Minibinder design against a four-helix bundle protein

The target was a four-helix bundle protein from Gammaproteobacteria.

Target sequence: MAASLTRRYEHRKEIGVERDSLILYAKIEALFFQVYPTFKSYPKSETHGLCRRIKDMFISLLEAVGQAKEVASKRKLYLQQAAGYIQNIVSMFRLSRHQRYISRGFFEQLDIKITEIKKILVGFMRSVSRTRQTP

Starting binder sequence: MKKLSKEEKEDLFAANLMLGFLAKEYKKAKEEGDELKASMYAAQMAFLKAAKLDKPLLKWFVEYIKKGGGFDEDFFVDLLKFLRESD

A model of the two together, with the target as the first chain:
């Protein structure tokens, strides 16, 4: 009885992890595609500069979330890496706004979506950590 | 800048039809409280909106669909391969 309940609990936790990972992944993809058309408004000098860095940060972020989904033993590590990549993306958006490559209004819309993504990520990390404290 | 070819006009028309379908599915998922489906449809709509503004990207996607591709787990990986090659 107790072993069966423990196994069902762990199974339900993995279903929740997969669902949360897929939602997080989809929201990051949506953000990337919202940003992607604006790169044409950046100067050509930024094609392999700031634009390339933003694209690479999104790729790294998506890879970290994907690895957190697939590799349970390193899940917390990959989620912490994802948090770092998100912060780097925020910094790149702030630089883009400072250079006037994107409008203040557009930056504020990106910030709203990034805040949502951060909230989901924090909830995901709490879920992973909290279970270890339950007897 | 050349004017739009017949193929380009057809691709844009198809993209707009797909956006209409996705918008309906997105609203339905939101009404049902299905956050996973809603998030997936939102990402697909965001992609098509971006592709409408980037002719090579839209052409790639139309060819990708014709070859049996779709909005599945492999989509973003295959897209990244295209974007890297389009440098």

All structures and binding effects here were predicted by a model, so experiments might show something different.

Trial 1. The replacement L36F, in binder helix 2, came out far behind in the prediction. The comparison was with the template, meaning the best design so far, at this point the starting binder. Leucine and phenylalanine both rested against target L22 and I23, so the contacts did not explain the drop. A rigid, flat ring may have fitted this aliphatic patch poorly.

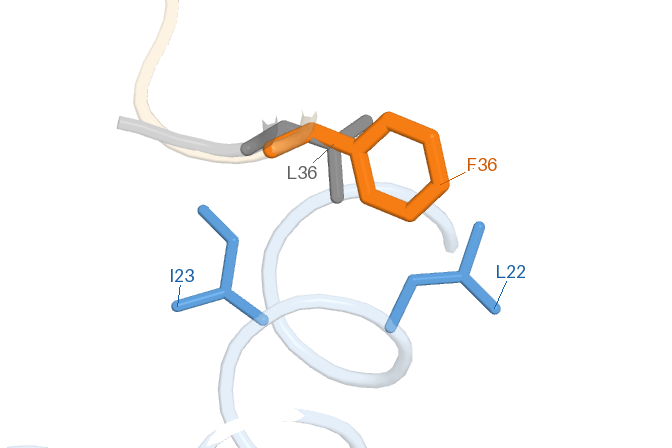
Close-up of L36F, with the old side chain in gray, the new one in orange and target L22 and I23 in blue. In every panel, a dashed line is a polar contact in that particular model; the discussion ignores those that don't recur across predictions.

Trial 2. A46T, in binder helix 2, was greatly inferior by the score. The alanine had sat against target A30, whereas the threonine variant could not be placed reliably on the target. Two facing alanines let helices approach closely, and a side chain that branches near the backbone probably did not fit between them.

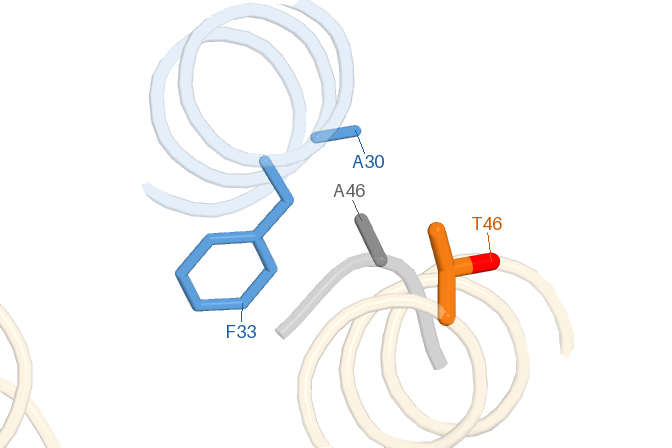
Close-up of A46T with target A30 and F33.

Trial 3. With A42P in helix 2, the design was expected to be a much weaker binder. The alanine had only grazed target A30, and the proline made no consistent contact. Binder E35 gained a salt bridge to target R19, while binder A50 lost touch with target F33. Proline lacks the amide hydrogen needed for helical hydrogen bonding, so it likely distorted a helix that carried much of the interface.

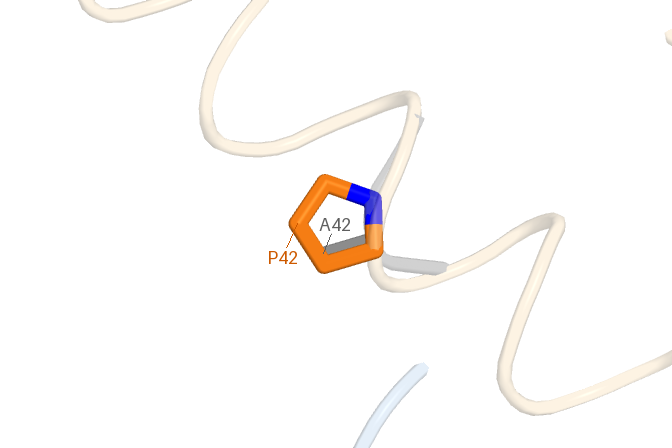
Close-up of A42P, with no target residue near enough to be drawn.

Trial 4. L57F, in binder helix 3, came out well behind the template in the prediction. The leucine had leaned on target Y36, but the model found no dependable binding arrangement for the variant. Phenylalanine is also hydrophobic, which suggested that shape mattered here, either against the tyrosine or within the binder's own fold.

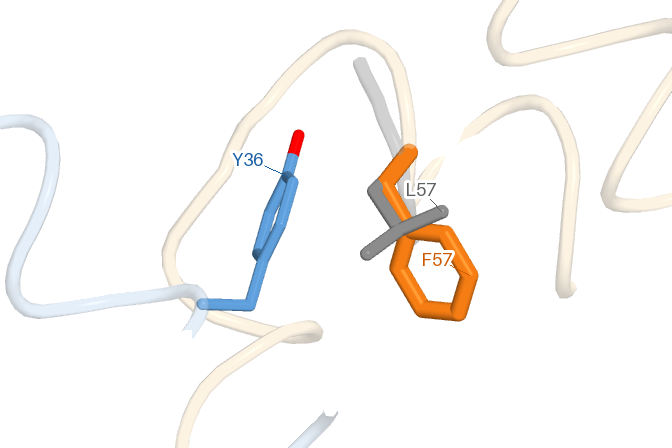
Close-up of L57F with target Y36, the variant laid onto the earlier design's pose.

Trial 5. L53Q, in binder helix 2, was superior by the score and became the template. Like the leucine, the glutamine lay against target P37 and made a backbone hydrogen bond to target K40, so the contacts offered no explanation. A polar amide may simply have suited the neighborhood of a charged lysine better than a purely hydrophobic side chain did.

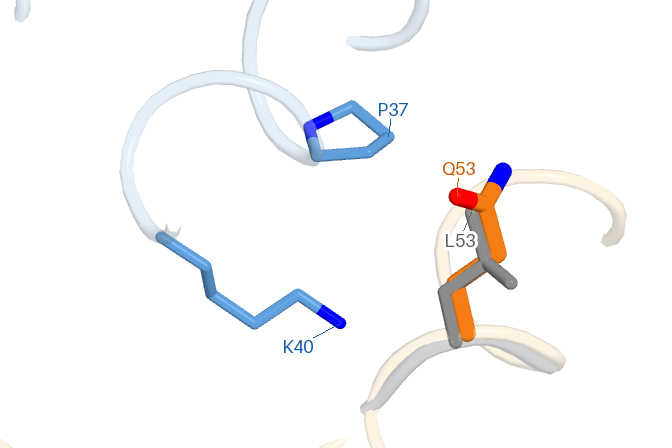
Close-up of L53Q with target P37 and K40.

Trial 6. The replacement A43E, in helix 2, gave a design expected to bind far more weakly. The alanine had nestled against target A26 and A30, and with glutamate the placement of the binder became uncertain. The longer side chain probably crowded this close approach, and its negative charge may also have been repelled by nearby target E29.

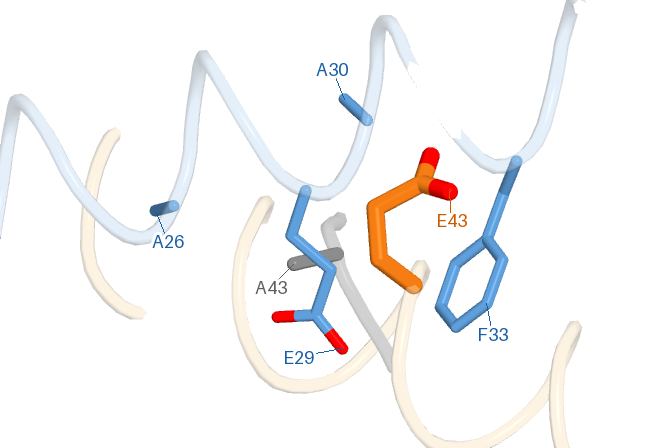
Close-up of A43E with target A26, E29, A30 and F33.

Trial 7. F76H, in binder helix 4, came out far ahead in the prediction and joined Q53 in the template. The phenylalanine had contacted target E29, F32, F33 and L62. The histidine instead lay against target Y25 and formed a hydrogen bond to E29. Elsewhere, binder A50 reached target Y36, binder L80 reached target L62, and binder L83 reached target F33. The smaller, polar ring plausibly gave the E29 carboxylate a partner that phenylalanine could not provide, while letting the binder's other hydrophobic side chains settle closer.

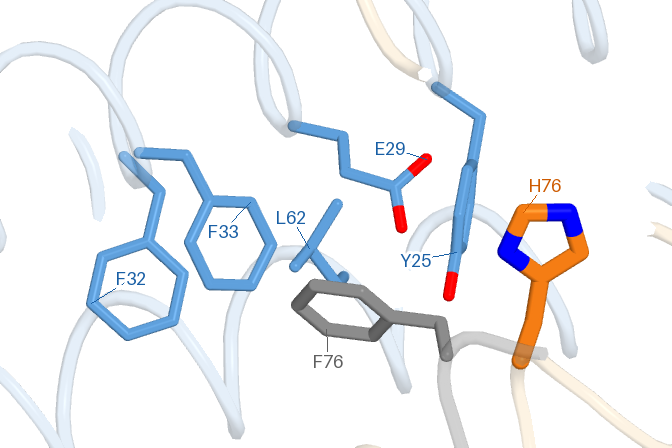
Close-up of F76H with target Y25, E29, F32, F33 and L62.

Trial 8. D87T, at the binder's C-terminus, was about level with the template by the score and was not kept. The aspartate's salt bridges to target R52 and K55 gave way to a backbone hydrogen bond to K55. Ion pairs at a chain end are often mobile and exposed to water, which may be why losing them cost so little.

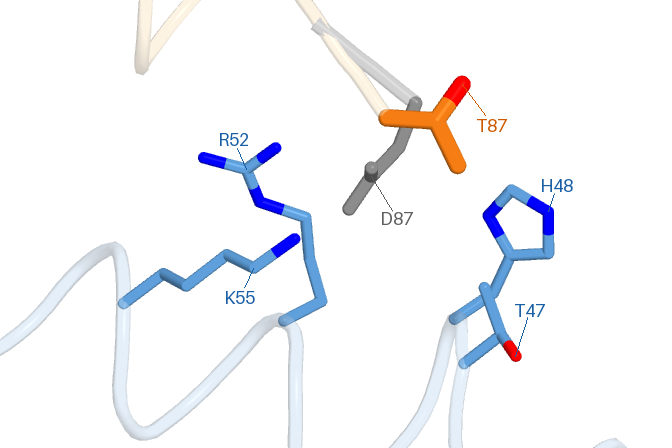
Close-up of D87T with target T47, H48, R52 and K55.

Trial 9. A43Q, in helix 2, was inferior by the score. The alanine had touched target A26, E29 and A30. The glutamine stayed against A26 and E29 and added a hydrogen bond to E29, but left A30. Binder A50 lost target Y36, binder L83 lost target F33, and backbone hydrogen bonds near the binder's C-terminus rearranged. Since this neutral side chain also did harm, though less than glutamate, size was the likely problem at position 43, with charge adding to it.

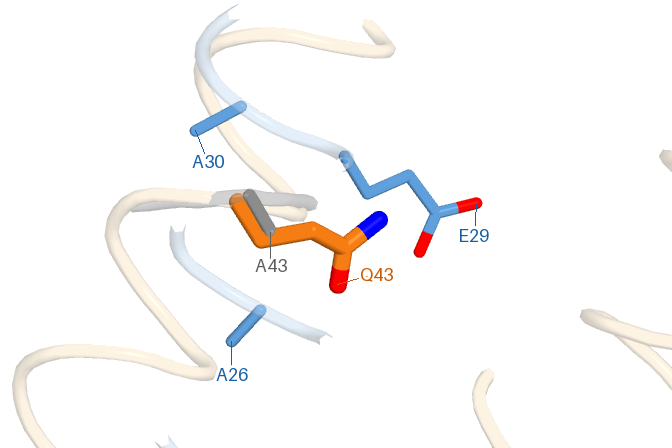
Close-up of A43Q with target A26, E29 and A30.

Trial 10. S39A, in binder helix 2, left the predicted binding essentially unchanged, and the template stood. The serine had brushed target I23, A26 and K27, and the alanine brushed only A26 and K27. Both side chains were small and lightly engaged, so the hydroxyl apparently contributed little.

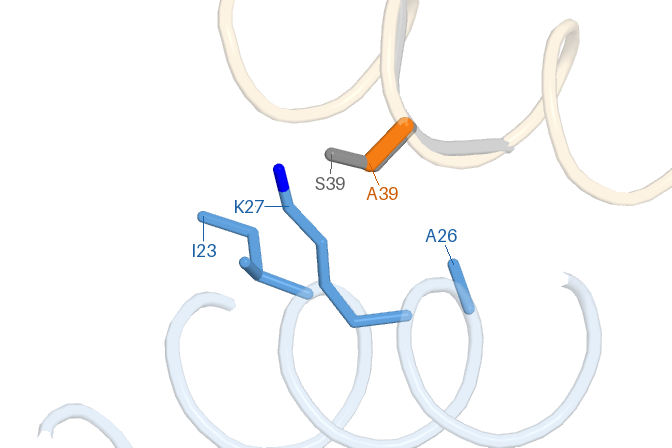
Close-up of S39A with target I23, A26 and K27.

Trial 11. E35A, also in helix 2, came out roughly even in the prediction and was not adopted. The glutamate had rested on target I23, whereas the alanine only skimmed target R19. The hydrogen bond from binder D54 to target Y36 disappeared as well. Neither lost contact seemed essential.

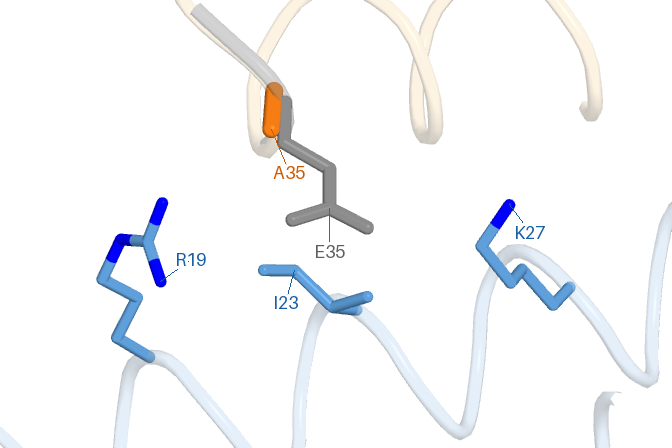
Close-up of E35A with target R19, I23 and K27.

Trial 12. L57E, in helix 3, was expected to make a much weaker binder. In place of the leucine's contact with target Y36, the model returned no trustworthy complex. A carboxylate is costly to shield from water in a nonpolar setting. Together with L57F, this suggested that the position needed both the hydrophobicity and the shape of leucine.

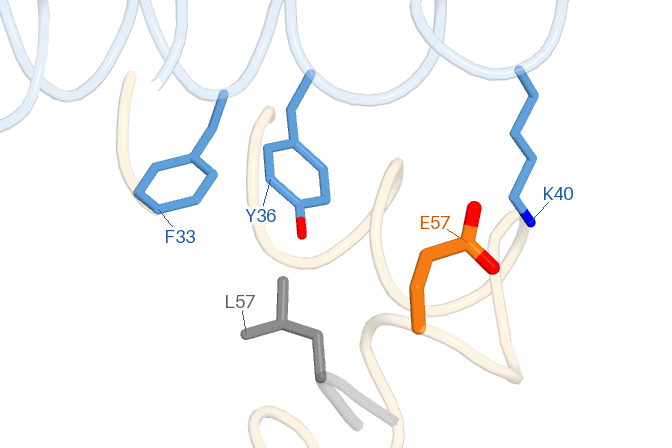
Close-up of L57E with target F33, Y36 and K40, the variant laid onto the earlier design's pose.

Trial 13. By the score, H76W in helix 4 was far inferior to the template. The tryptophan lay against target E29 and F33, giving up the histidine's contact with target Y25 and its hydrogen bond to E29. Hydrogen bonds from binder L83 to target R52 and from binder R84 to target S60 also went, and binder Q53 switched from a backbone to a side-chain bond with target K40. Histidine had now outdone both larger rings, which pointed to a site suited to a compact partner for E29.

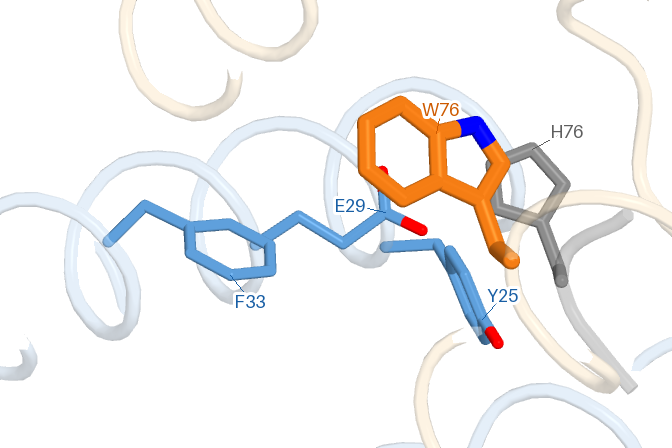
Close-up of H76W with target Y25, E29 and F33.

Trial 14. L36M, in helix 2, was expected to bind about as well as the template, which kept its leucine. The methionine preserved the contacts with target L22 and I23 and also reached target R19. Its flexible chain presumably adapted to the patch in a way phenylalanine could not, but the added contact brought no evident benefit.

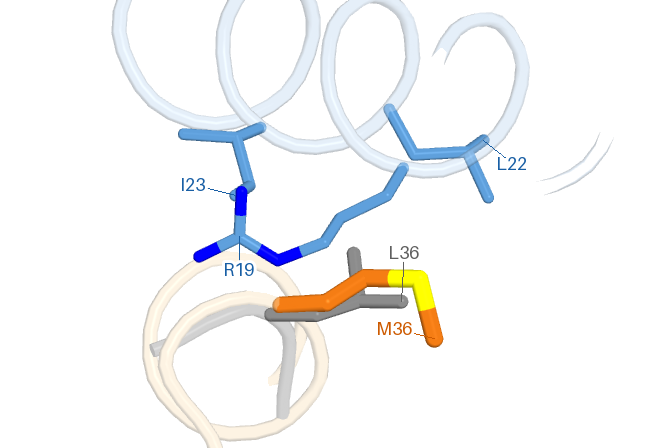
Close-up of L36M with target R19, L22 and I23.

Trial 15. L36V was on a par with the template by the score and was set aside. Although shorter than leucine, the valine still met target L22 and I23 and added R19. The patch therefore seemed not to require a particular side-chain length.

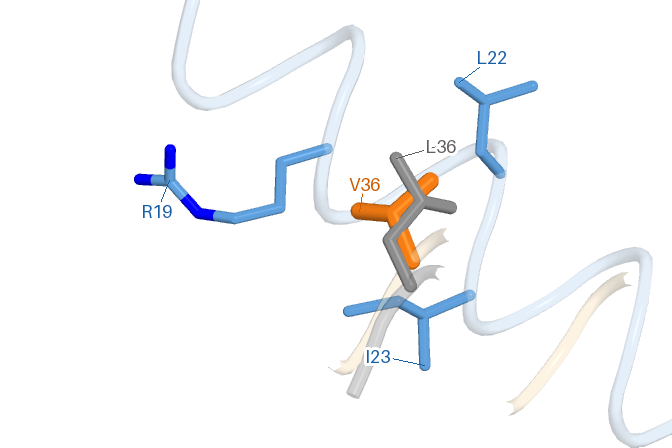
Close-up of L36V with target R19, L22 and I23.

Trial 16. E73Q, in binder helix 4, made no appreciable difference in the prediction and was not carried forward. Neither side chain held a lasting contact with the target, so the charge probably mattered little. Farther away, binder D87 lost its salt bridge to target K55, and binder Q53 again traded its backbone bond to target K40 for a side-chain one.

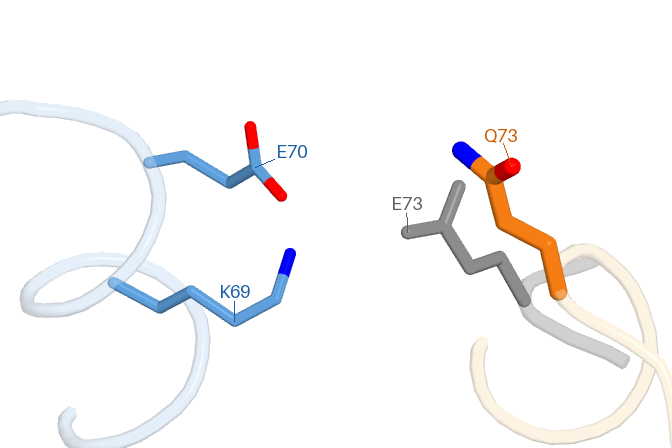
Close-up of E73Q with target K69 and E70.

Trial 17. A50F, in helix 2, fell far behind in the prediction. The phenylalanine touched the same target residues as the alanine: F33, Y36 and P37. However, binder A43 lost target A30, and binder D54 lost both its packing and its hydrogen bond with target Y36. New contacts from binder A46 to target F33, and backbone bonds from binder L83 and S86 to target K55, did not compensate. The ring probably acted as a wedge where a methyl group had been enough.

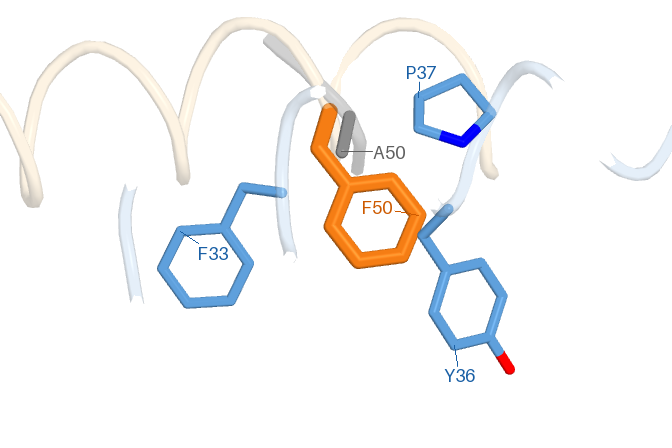
Close-up of A50F with target F33, Y36 and P37.

Trial 18. With F47L in helix 2, the expected binding stayed about the same, and the template was retained. Leucine took over the contact with target F33, suggesting that a hydrophobic side chain sufficed without an aromatic ring. Binder D54's hydrogen bond to target Y36 and binder R84's salt bridge to target D56 were lost at no clear cost.

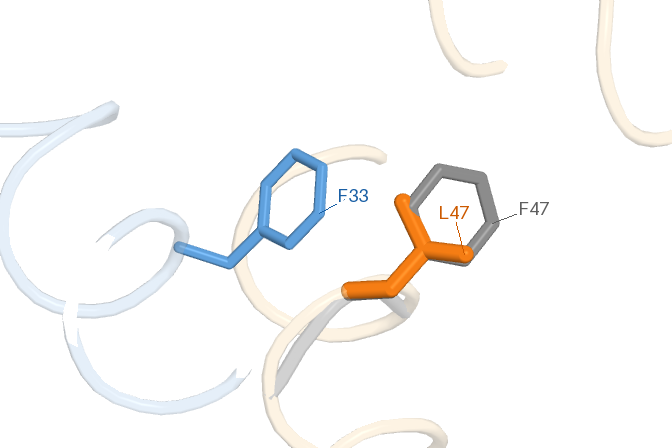
Close-up of F47L with target F33.

Trial 19. L36I was neither superior nor inferior by the score, so the leucine remained. The isoleucine kept target L22 and I23 and added R19, while binder D54 again lost its hydrogen bond to target Y36. Every non-aromatic hydrophobic residue tried at position 36 had performed similarly, leaving ring shape as the likeliest reason for the L36F result.

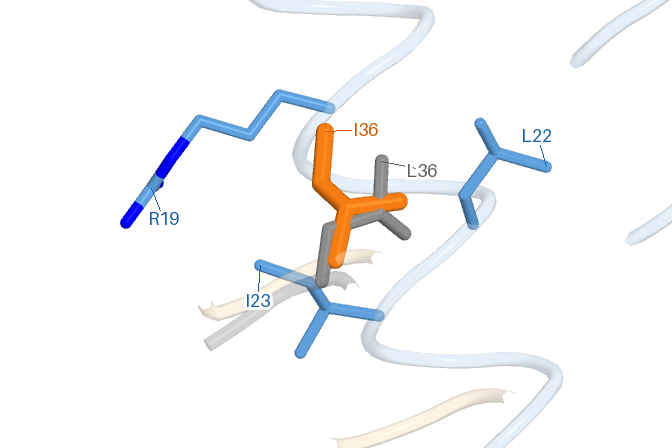
Close-up of L36I with target R19, L22 and I23.

The best design overall carried L53Q and F76H. It came out far ahead of the starting binder in the prediction, and its interface was modelled with confidence.

Final binder sequence: MKKLSKEEKEDLFAANLMLGFLAKEYKKAKEEGDELKASMYAAQMAFLKAAKQDKPLLKWFVEYIKKGGGFDEDFHVDLLKFLRESD

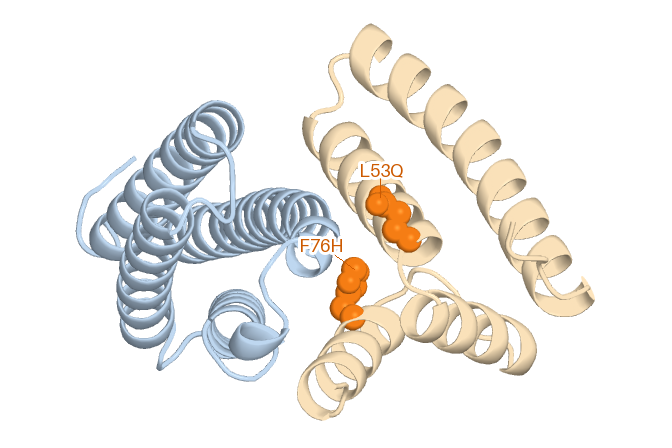
The whole final complex, with the target in pale blue, the binder in pale orange and the side chains that differ from the start as orange spheres.

Against this target, the predictions favored a binder helix lying close along target A26, A30, F33, Y36 and P37, with alanine at binder positions 43, 46 and 50. Every larger residue tried at those positions was predicted to weaken binding, even one that made a new hydrogen bond. Proline within that helix was also strongly disfavored.

Hydrophobic positions differed in their tolerance. Binder position 36, facing target L22 and I23, accepted leucine, methionine, valine or isoleucine, but not phenylalanine. Position 47, against target F33, took phenylalanine or leucine. Position 57, against target Y36, favored leucine over both an aromatic and an acidic residue. Binder L79, L80 and L83 together covered target F32, F33, Y36, I59 and L62, although they were never varied.

Both predicted gains came from exchanging a hydrophobic residue for a polar one. The larger was histidine at binder position 76, hydrogen-bonded to target E29, where phenylalanine and tryptophan fared far worse. The other was glutamine at position 53, beside target P37 and K40. Replacements at binder positions 35, 39, 73 and 87 made little difference, and the salt bridges to target R52, K55 and D56 appeared dispensable. Overall, the predictions favored keeping the close helical fit, giving target E29 a compact polar partner from position 76, and avoiding added bulk at the center of the interface.